Scientist: The target is the isochorismatase-like domain-containing protein from Thermoplasma.
Target sequence: MAIWKRMHQPEYRINDLDFVPSESAIIVMNPDEEAFKHSFSKFEFITSMQVLKKAASKYSIPLIGIRREYRNSRTTEYIMRKQQQKMISLMSPSSFDEEYLRQFRILDLQSSYTVYSEDIFTSDEVARKLDAMNVKSILISGFYTESDVYVSAVEALIHDYFPFVVSDATSTISERVYFEALDLLAQHVEVIDSRDLIRVWGID
Starting binder sequence: MKKTKAELMVEAGILMKYLEEEPSEEEVRRLVRENEEVFRELARNIDPSELTSEEREVYEELMEVYRKFRG

Predicted starting complex, target first:
């Protein structure tokens, strides 16, 4: 509200790039309870997602949930085996917070599209939807930071979109892997957080 | 319906994000005034010993801000 108006003056820029709400779409990768339950940063994910939802509401920004599934192909068993090995090596017994699971459900993040790859642009349907929206920037959030988020953010750049990974609105199983992924991701794309939306877009 | 602990802490986390953008003292006073019910509910209804380390840091910072800038 009034407290932040001076911070979102008409410049709409971050790191010398245009960061304009009306030219943006928000993607939430794999917004499902299983991914959330295994994430290390439940509180931060929920609060950051609320900021993204406020931004979407304020500026009528499309908020698009995308879920990855496996499909029969010659590499499917290999991909599933690698994923299972990763889960076994990273997953540890963790205490489960039913109150934060309820808060995740209240976010009501729906998957509108199914893809069969960590790279959402392999889906002609998703690629055409984004193109039809005439957006220049894609804010990427969701699960997991080092996999679907990472791959799709880099591919967005290759497909001539400006990708912004909203780091505190991504998560994964291991905090260490989370920071390693963001560190590498920053070599390719803009890594921001929800506070940048508050500052630049005046989210109240 | 009465807010749960988790609902209050989510509102607290969002308020903390605003404070991390380093508003002026006048802006902080306005933030406290406009959200006074949330601050009061946090002070009254949250037991900081039941919070995670991250949640407790947010809670304690907000309570300090409330103490300094309320009224």
């Amino acid at each position: 509200m009034a407290i932040w108006k001076r911070m979102h003056q008409p410049e709409y820029r971050i790191n010398d790039l245009d960061f304009v709400p009306s030219e943006s779409a928000i993607i939430v990768m794999n917004p499902d309870e299983e991914a959330f339950k295994h994430s290390f940063s439940k509180f931060e994910f929920i609060t950051s997602m609320q900021v993204l939802k406020k931004a979407a509401s304020k500026y009528s920004i499309p908020l698009i949930g995308i879920r990855r599934e496996y499909r029969n192909s010659r590499t499917t068993e290999y991909i599933m085996r690698k994923q299972q090995q990763k889960m076994i090596s990273l997953m540890s017994p963790s205490s489960f917070d039913e109150e934060y699971l309820r808060q995740f459900r209240i976010l009501d993040l729906q998957s509108s599209y199914t893809v069969y790859s960590e790279d959402i642009f392999t889906s002609d349907e998703v690629a055409r939807k984004l193109d039809a929206m005439n957006v220049k920037s894609i804010l990427i959030s969701g699960f997991y930071t080092e996999s679907d988020v990472y791959v799709s953010a880099v591919e967005a750049l290759i497909h001539d979109y400006f990708p912004f990974v909203v780091s505190d609105a991504t998560s994964t199983i291991s905090e260490r892997v989370y920071f390693e992924a963001l560190d590498l991701l920053a070599q390719h794309v803009e890594v921001i957080d929800s506070r940048d939306l508050i500052r630049v877009w005046g989210i109240d | 319906m009465k807010k749960t602990k988790a609902e209050l802490m989510v509102e607290a986390g969002i308020l903390m994000k605003y404070l991390e953008e380093e508003p002026s003292e006048e802006e902080v006073r306005r933030l406290v005034r406009e959200n006074e019910e949330v601050f009061r509910e946090l002070a009254r209804n949250i037991d900081p010993s039941e919070l995670t380390s991250e949640e407790r840091e947010v809670y304690e910072e907000l309570m300090e801000v409330y103490r300094k800038f309320r009224g």
Every structure and every effect on binding discussed here is computed, not measured.

Scientist: The first mutant combines Ile14Gln, in the binder's helix 1, with Glu55Val, in its helix 3. Does it help or hurt predicted binding to the target?

Colleague: It hurts, by a large predicted margin, so the parent sequence stays. Ile14 packs on the target's Thr47 and Gln50, while Glu55 packs on the target's Phe43 and Tyr100 and hydrogen-bonds to Tyr100. The mutant's modelled placement is too uncertain to read new contacts. Valine can't make Glu55's side-chain hydrogen bond, which may be part of the loss, but the two mutations aren't separated.

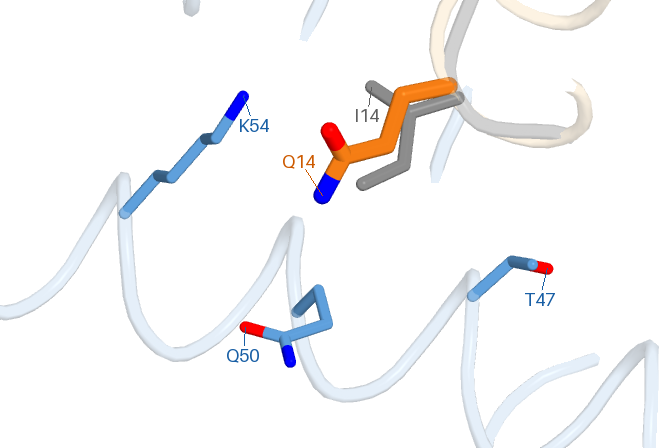
Close-up of Ile14Gln laid onto the earlier design's pose, with the old side chain in gray, the new one in orange and the target's Thr47, Gln50 and Lys54 in blue. Here and below, any dashes link polar atoms that lie close in one sampled model; the text counts only contacts that most of the models share.

Scientist: Next, Lys17Arg and Tyr18Phe, neighbours in helix 1. Does this mutant retain, exceed or fall short of the parent sequence's predicted binding?

Colleague: It falls short, and the parent sequence is kept. Lys17 forms salt bridges with the target's Glu44 and Asp168, hydrogen-bonds to Ser48 and Ser194, and packs on Thr47, Arg195 and Ile198. Arg17 keeps both salt bridges but loses Ser48 and Ile198, and its positive charge now sits near the target's Arg195. That repulsion may contribute. Phe18 still packs on Ile198 but no longer on Asp204.

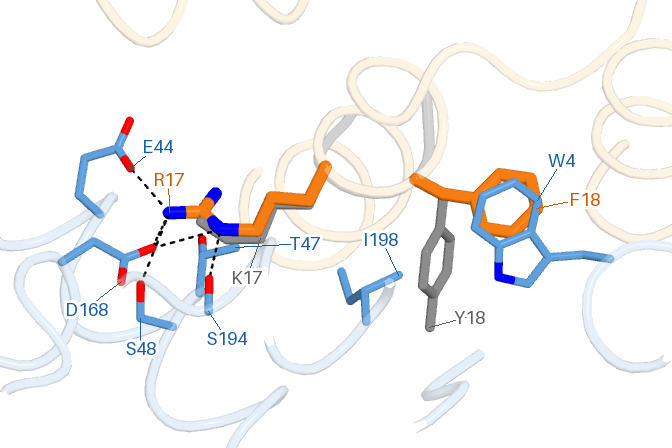
Close-up of Lys17Arg and Tyr18Phe with the target's Trp4, Glu44, Thr47, Ser48, Asp168, Ser194 and Ile198.

Scientist: Now Pro23Ser, in a loop, with Glu54Ala, in helix 3. Is the binder likely to become stickier toward the target?

Colleague: No, it is predicted to be less sticky, so the parent sequence stands. Residue 23 has no lasting target contact before or after. Glu54 packs on the target's Phe43, though its negative charge lies close to the target's Glu44. Ala54 removes that clash but touches nothing, and the whole modelled pose changes. Perhaps alanine is simply too small to replace the lost packing.

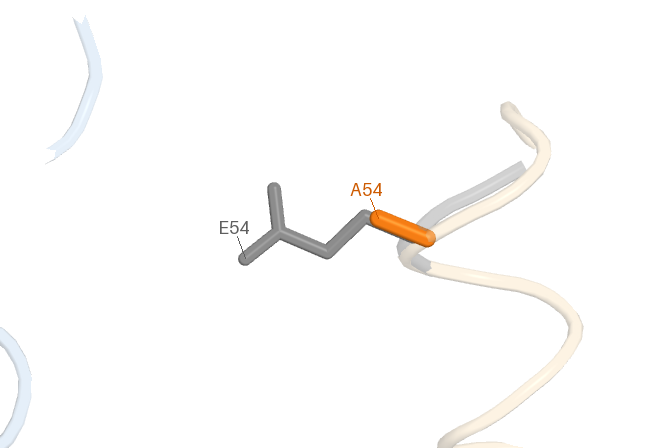
Close-up of Glu54Ala, with the old binder laid onto the new pose and no target residue near enough to be drawn.

Scientist: Consider Ala6Trp in helix 1 together with Glu55Leu in helix 3. Better binder, worse binder or equivalent?

Colleague: Worse binder, by a wide predicted margin; the parent sequence is unchanged. Ala6 packs on the target's Glu99 and Gln103, and its backbone hydrogen-bonds to Glu99. Glu55 has the Phe43 and Tyr100 contacts described earlier. The model gives no dependable placement for the mutant, so the new contacts are unknown. Tryptophan is far bulkier than alanine and may not fit where the helix runs so close to the target, though Glu55Leu could be equally to blame.

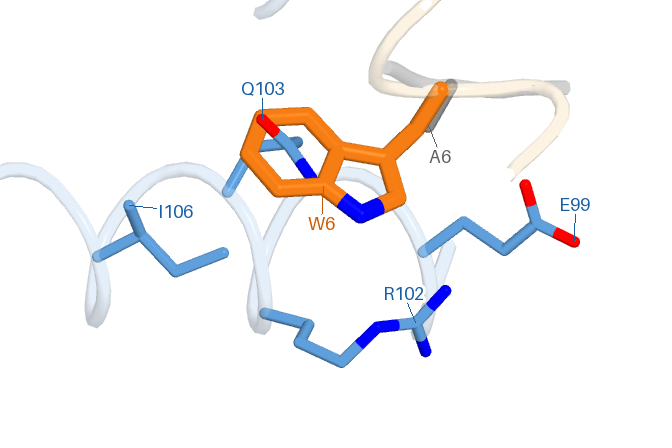
Close-up of Ala6Trp laid onto the earlier design's pose, with the target's Glu99, Arg102, Gln103 and Ile106.

Scientist: True or false: Ile14Met, Glu21Gln and Glu54Leu together would cost the binder some of its predicted binding.

Colleague: True, binding is predicted to drop, and the parent sequence remains. The binder settles in a different pose, where Met14 packs on the target's Phe179, Glu180 and Asp183 instead of Thr47 and Gln50. Glu21 had packed on the target's Arg195 and Arg199, with a salt bridge to Arg199; Gln21 holds neither. Leu54 only grazes the target's Glu175. With everything displaced, the contacts can't say which mutation matters.

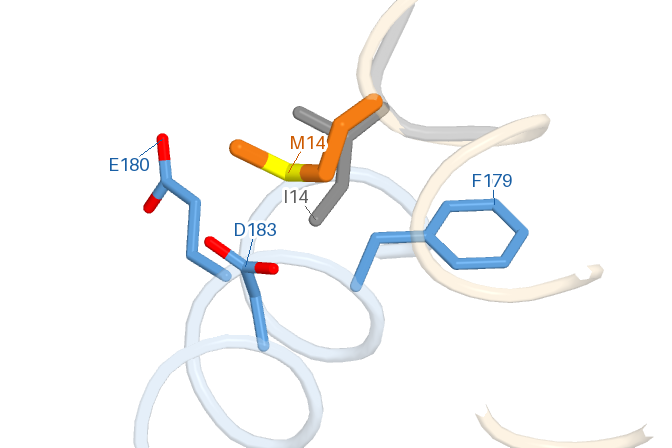
Close-up of Ile14Met, with the old binder laid onto the new pose and the target's Phe179, Glu180 and Asp183.

Scientist: What about Ile14Lys and Lys17Arg in helix 1, plus Glu64Arg in helix 3? Help or hurt?

Colleague: It hurts, and the predicted loss is large. The parent sequence carries on. Ile14 and Lys17 both face the target in the parent sequence, with the contacts already given, whereas Glu64 has no steady one. No reliable pose emerges for the mutant. Lysine puts a charge where a greasy side chain had packed, a plausible source of trouble, but the three mutations can't be untangled.

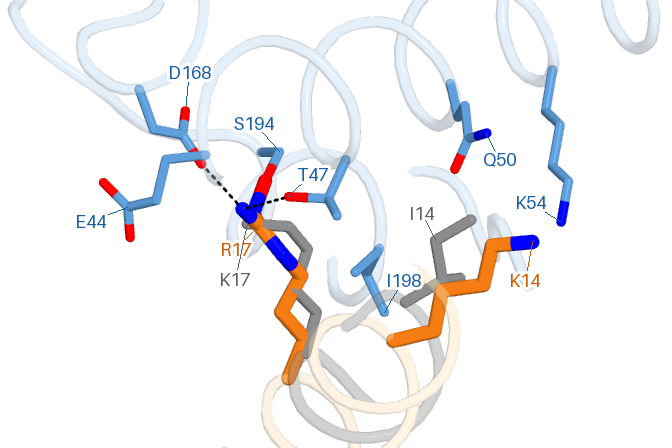
Close-up of Lys17Arg and Ile14Lys with the target's Glu44, Thr47, Gln50, Lys54, Asp168, Ser194 and Ile198.

Scientist: Then Lys5His and Glu7His, near the start of helix 1. Does the mutant retain, exceed or fall short of the parent sequence's predicted binding?

Colleague: It falls far short, so the parent sequence is retained. That is a big drop for two residues with light contacts: Lys5 brushes the target's Glu99, and Glu7 brushes Gln103. The mutant has no trustworthy modelled position, and such slight contacts don't explain the size of the loss.

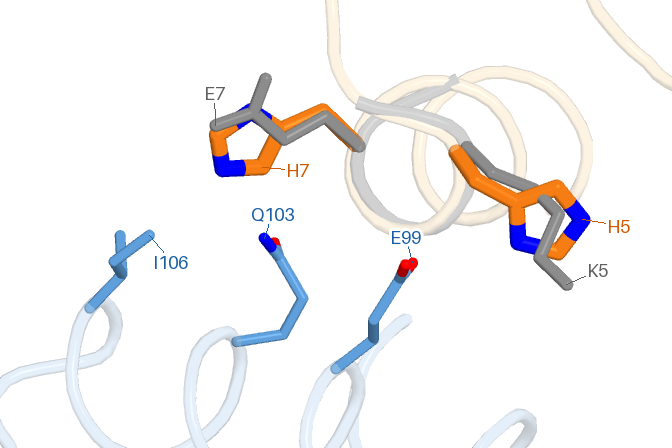
Close-up of Glu7His and Lys5His laid onto the earlier design's pose, with the target's Glu99, Gln103 and Ile106.

Scientist: The next mutant carries Ala6Pro and Lys17Thr in helix 1 and Leu31Ala in helix 2. Likely stickier?

Colleague: No, likely much less sticky by prediction; the parent sequence holds. Ala6 and Lys17 both contact the target, while Leu31 doesn't. Again the model can't place the mutant convincingly. Proline fits poorly inside a helix, so Ala6Pro may disturb the segment that meets the target's Glu99. Threonine is also shorter than lysine and uncharged, and the separate contributions remain unknown.

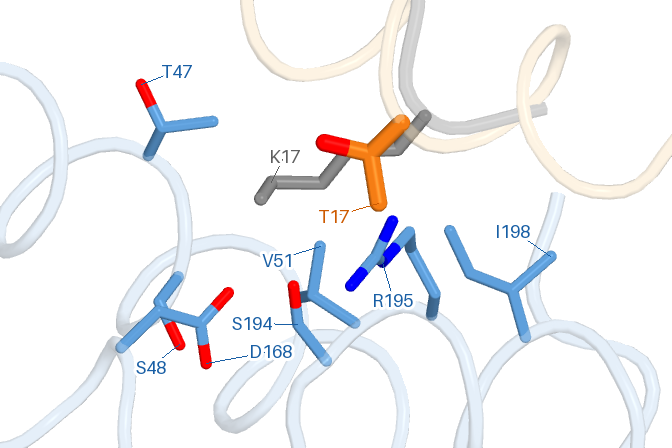
Close-up of Lys17Thr with the target's Thr47, Ser48, Val51, Asp168, Ser194, Arg195 and Ile198.

Scientist: Glu21Gln returns, this time with Leu31Tyr in helix 2. Better, worse or equivalent?

Colleague: Better binder, by prediction, and this mutant becomes the parent sequence. The contacts don't explain why. Gln21 gives up the salt bridge with the target's Arg199 and only skims Arg195 and Arg199. Tyr31 doesn't touch the target, just as Leu31 didn't. Elsewhere, Val10 gains packing on the target's Gln103, but Lys17 now lies near the like-charged Arg195. Credit can't be divided between the two mutations.

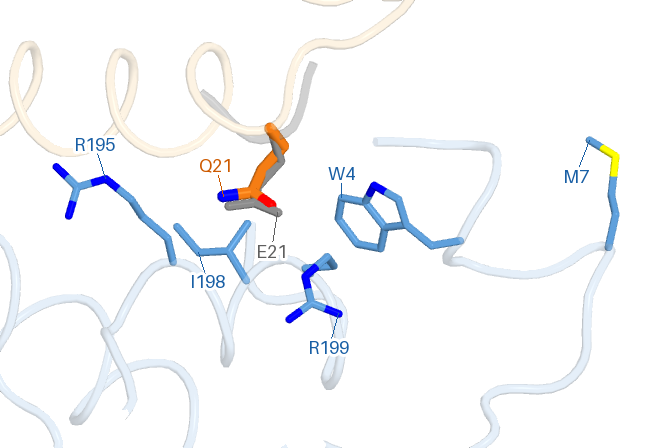
Close-up of Glu21Gln with the target's Trp4, Met7, Arg195, Ile198 and Arg199.

Scientist: True or false: Glu7Lys, Lys17Arg and Glu20Gln, all in helix 1, would cost this new parent sequence some of its predicted binding.

Colleague: True, and the predicted loss is large; the parent sequence stays put. In it, Glu7 forms a salt bridge with the target's Arg102, and Glu20 forms one with Arg195 while packing on it. The mutant's pose is too unsure to show what replaces them. Two negative charges facing target arginines are gone, which probably weakens the attraction, though Lys17Arg is mixed in as well.

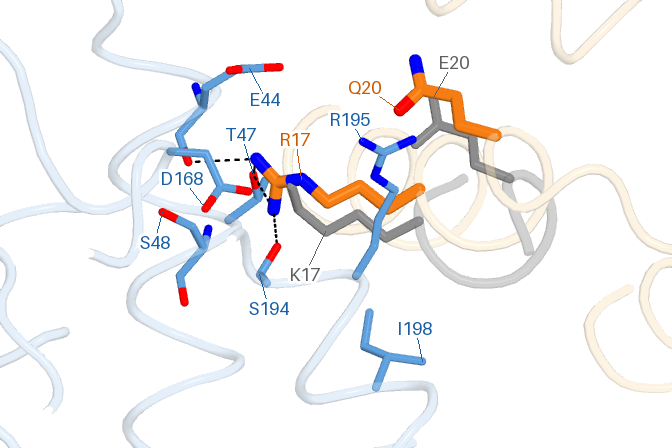
Close-up of Lys17Arg and Glu20Gln with the target's Glu44, Thr47, Ser48, Asp168, Ser194, Arg195 and Ile198.

Scientist: Now Ala6Leu in helix 1 and Glu55Gln in helix 3. Help or hurt?

Colleague: It hurts, according to the prediction, and the parent sequence survives. Leu6 packs on the target's Glu99, Tyr100 and Gln103, but the backbone hydrogen bond to Glu99 disappears. Gln55 keeps its hydrogen bond to Tyr100 and its packing on Phe43, yet no longer packs on Tyr100. Val10 also loses Gln103. Leucine's extra bulk may hold the helix away from Glu99, but Glu55Gln could share the blame.

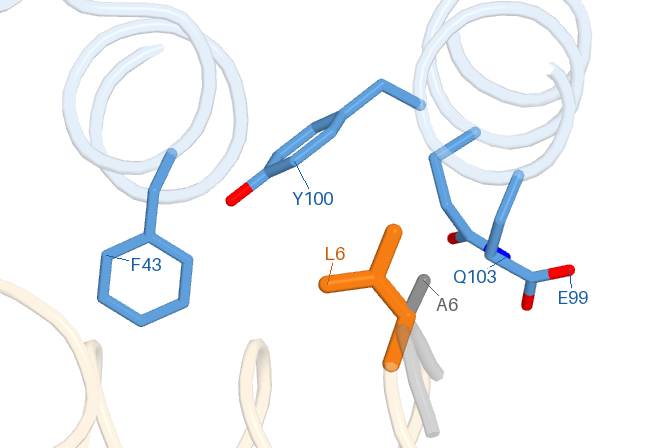
Close-up of Ala6Leu with the target's Phe43, Glu99, Tyr100 and Gln103.

Scientist: Lys5Asn and Glu55Asp are next. Does this mutant retain, exceed or fall short of the parent sequence's predicted binding?

Colleague: It falls well short, and the parent sequence is kept. Lys5 has a salt bridge with the target's Asp97, and Asn5 has no steady contact. Asp55 merely skims Phe43, Tyr100 and Gln103, losing the hydrogen bond to Tyr100. Aspartate has glutamate's charge on a shorter side chain, so reach may be the problem. The pose also shifts: Ile14 picks up the target's Lys54, while Glu7 loses Arg102 and Lys17 loses Ser48.

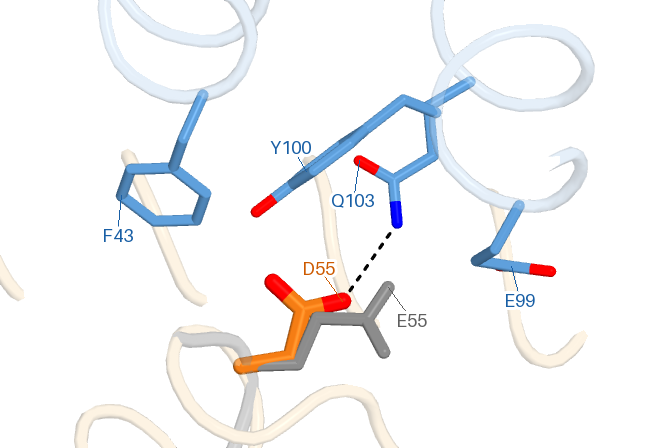
Close-up of Glu55Asp, with the old binder laid onto the new pose and the target's Phe43, Glu99, Tyr100 and Gln103.

Scientist: Lys17Arg again, now with Gln21Asp. Is the binder likely to be stickier?

Colleague: No, it is expected to be less sticky, so the parent sequence doesn't change. Asp21 gains a salt bridge with the target's Arg6. Arg17 keeps most of lysine's contacts but drops the hydrogen bond to Ser48, and it still sits by the like-charged Arg195, which may hold it back. Farther along, Glu7 loses its salt bridge with Arg102 and Val10 loses Gln103.

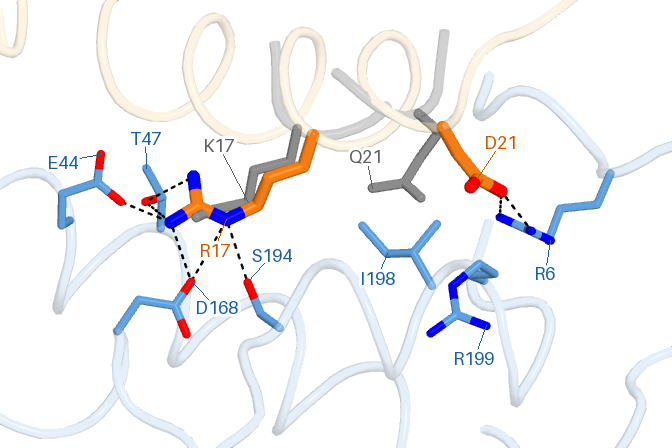
Close-up of Lys17Arg and Gln21Asp with the target's Arg6, Glu44, Thr47, Asp168, Ser194, Ile198 and Arg199.

Scientist: Then Val10Ile and Met16Gln in helix 1, with Glu54Ser in helix 3. Better, worse or equivalent?

Colleague: Better binder, by prediction, and it takes over as the parent sequence. Ile10 packs on the target's Thr47 and Tyr100 as well as Ile46 and Gln103, which Val10 already reached. Gln16 just brushes Arg195. Ser54 hydrogen-bonds to the target's Glu44, where Glu54 had placed a like charge; swapping repulsion for a hydrogen bond is a likely benefit. There are costs, since Glu7 loses Arg102 and Lys17 loses its salt bridge with Glu44. The three mutations share the credit.

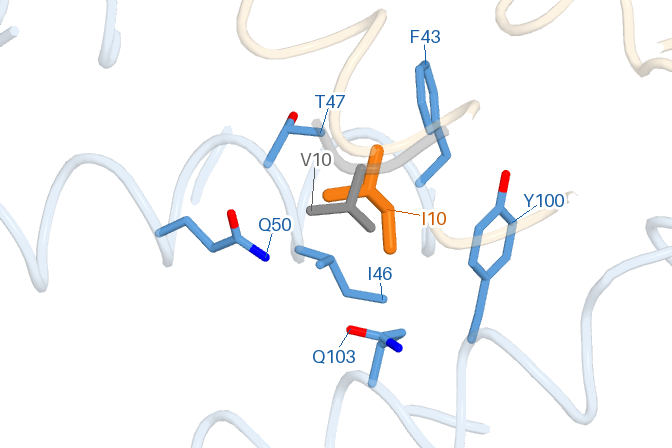
Close-up of Val10Ile with the target's Phe43, Ile46, Thr47, Gln50, Tyr100 and Gln103.

Scientist: True or false: Thr4Ser, in the loop before helix 1, and Lys17Leu would cost the binder some of its predicted binding.

Colleague: False; it is predicted to gain binding, and it becomes the parent sequence. Leu17 gives up lysine's salt bridge with Asp168 and its hydrogen bonds to Ser48 and Ser194. In return it packs on the target's Trp4, Ser194, Arg195 and Ile198. Removing a positive charge beside Arg195 may help. Ser4 makes only glancing contact, much as Thr4 did. The pose shifts too, giving Glu20 a salt bridge with the target's Lys5 and bringing Ser53 and Glu57 to Met1, so Leu17 can't be given sole credit.

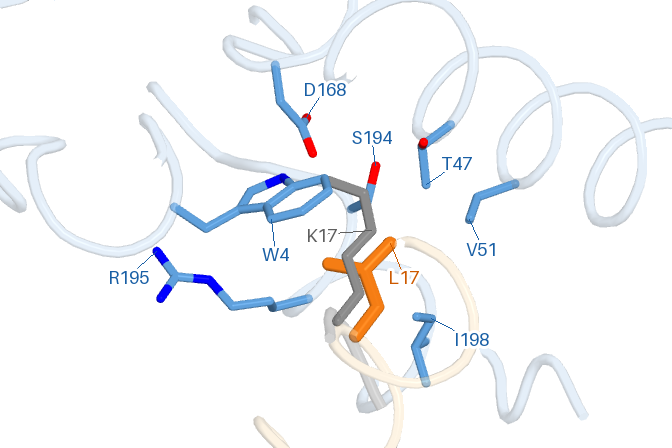
Close-up of Lys17Leu with the target's Trp4, Thr47, Val51, Asp168, Ser194, Arg195 and Ile198.

Scientist: And Lys3Phe in the loop, Tyr18Lys in helix 1 and Glu41Gln in helix 2? Help or hurt?

Colleague: Neither; predicted binding is about the same, and the parent sequence is left as it is. Residues 3 and 41 have no steady target contact before or after. Lys18 gains packing on the target's Asp204, an oppositely charged partner, while Ile14 loses Thr47. Those changes may roughly offset each other.

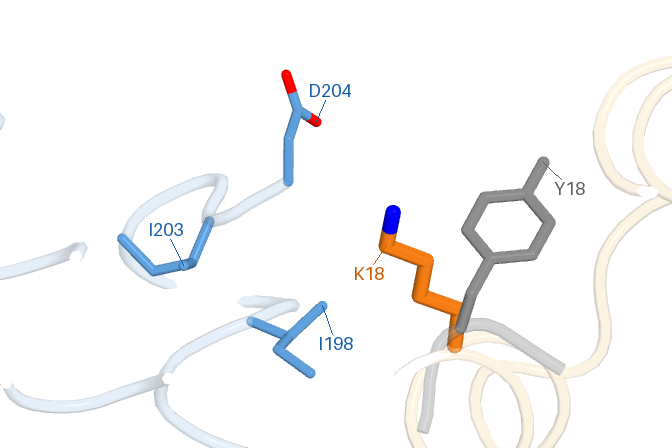
Close-up of Tyr18Lys with the target's Ile198, Ile203 and Asp204.

Scientist: So which sequence stands at the end?

Colleague: The mutant that added Thr4Ser and Lys17Leu, which also carries Val10Ile, Met16Gln, Glu21Gln, Leu31Tyr and Glu54Ser. It is predicted to bind far better than the starting design.
Final binder sequence: MKKSKAELMIEAGILQLYLEQEPSEEEVRRYVRENEEVFRELARNIDPSELTSSEREVYEELMEVYRKFRG

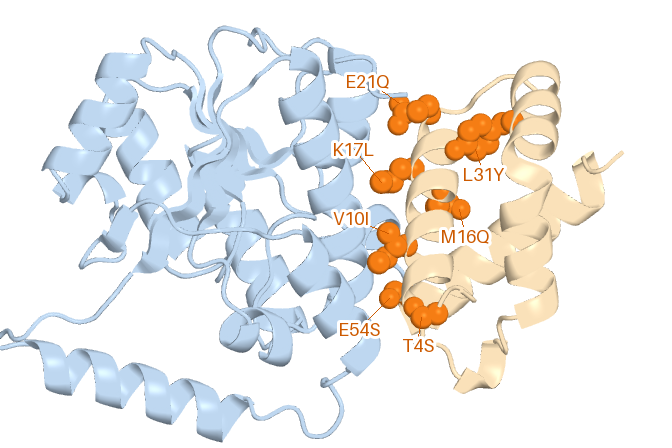
The whole final complex, with the target in pale blue, the binder in pale orange and the side chains that differ from the start as orange spheres.

Scientist: What does this target want from a binder?

Colleague: The predictions favor a helix 1 with a greasy face. Ile10 packs on the target's Ile46, Tyr100 and Gln103, Ile14 on Thr47, and Leu17 on Trp4 and Ile198. At 17, arginine appears only in losing mutants, and leucine in a winning one. At 14, glutamine, methionine and lysine all appear in losing company.

Position 6 seems to want something small, keeping the backbone hydrogen bond to Glu99; tryptophan, leucine and proline all coincide with losses. Glu20 suits the target's Lys5 and Arg195, though its replacement was tried only once, alongside others. Gln21 ends up hydrogen-bonding to the backbone of Arg195, but glutamine there has been in both a losing and a winning mutant.

On helix 3, the predictions favor keeping Glu55, which reaches Phe43 and Tyr100. Valine, leucine, glutamine and aspartate all accompany losses, never alone. At 54, a small polar serine beside Glu44 looks better than alanine or leucine. Met9 and Val58 cover Phe43, but neither was varied.

So avoid positive charge beside Arg195, negative charge beside Glu44, and bulk or proline at position 6. Most mutations came in groups, so these are leanings, and whether any of these designs really binds is unknown.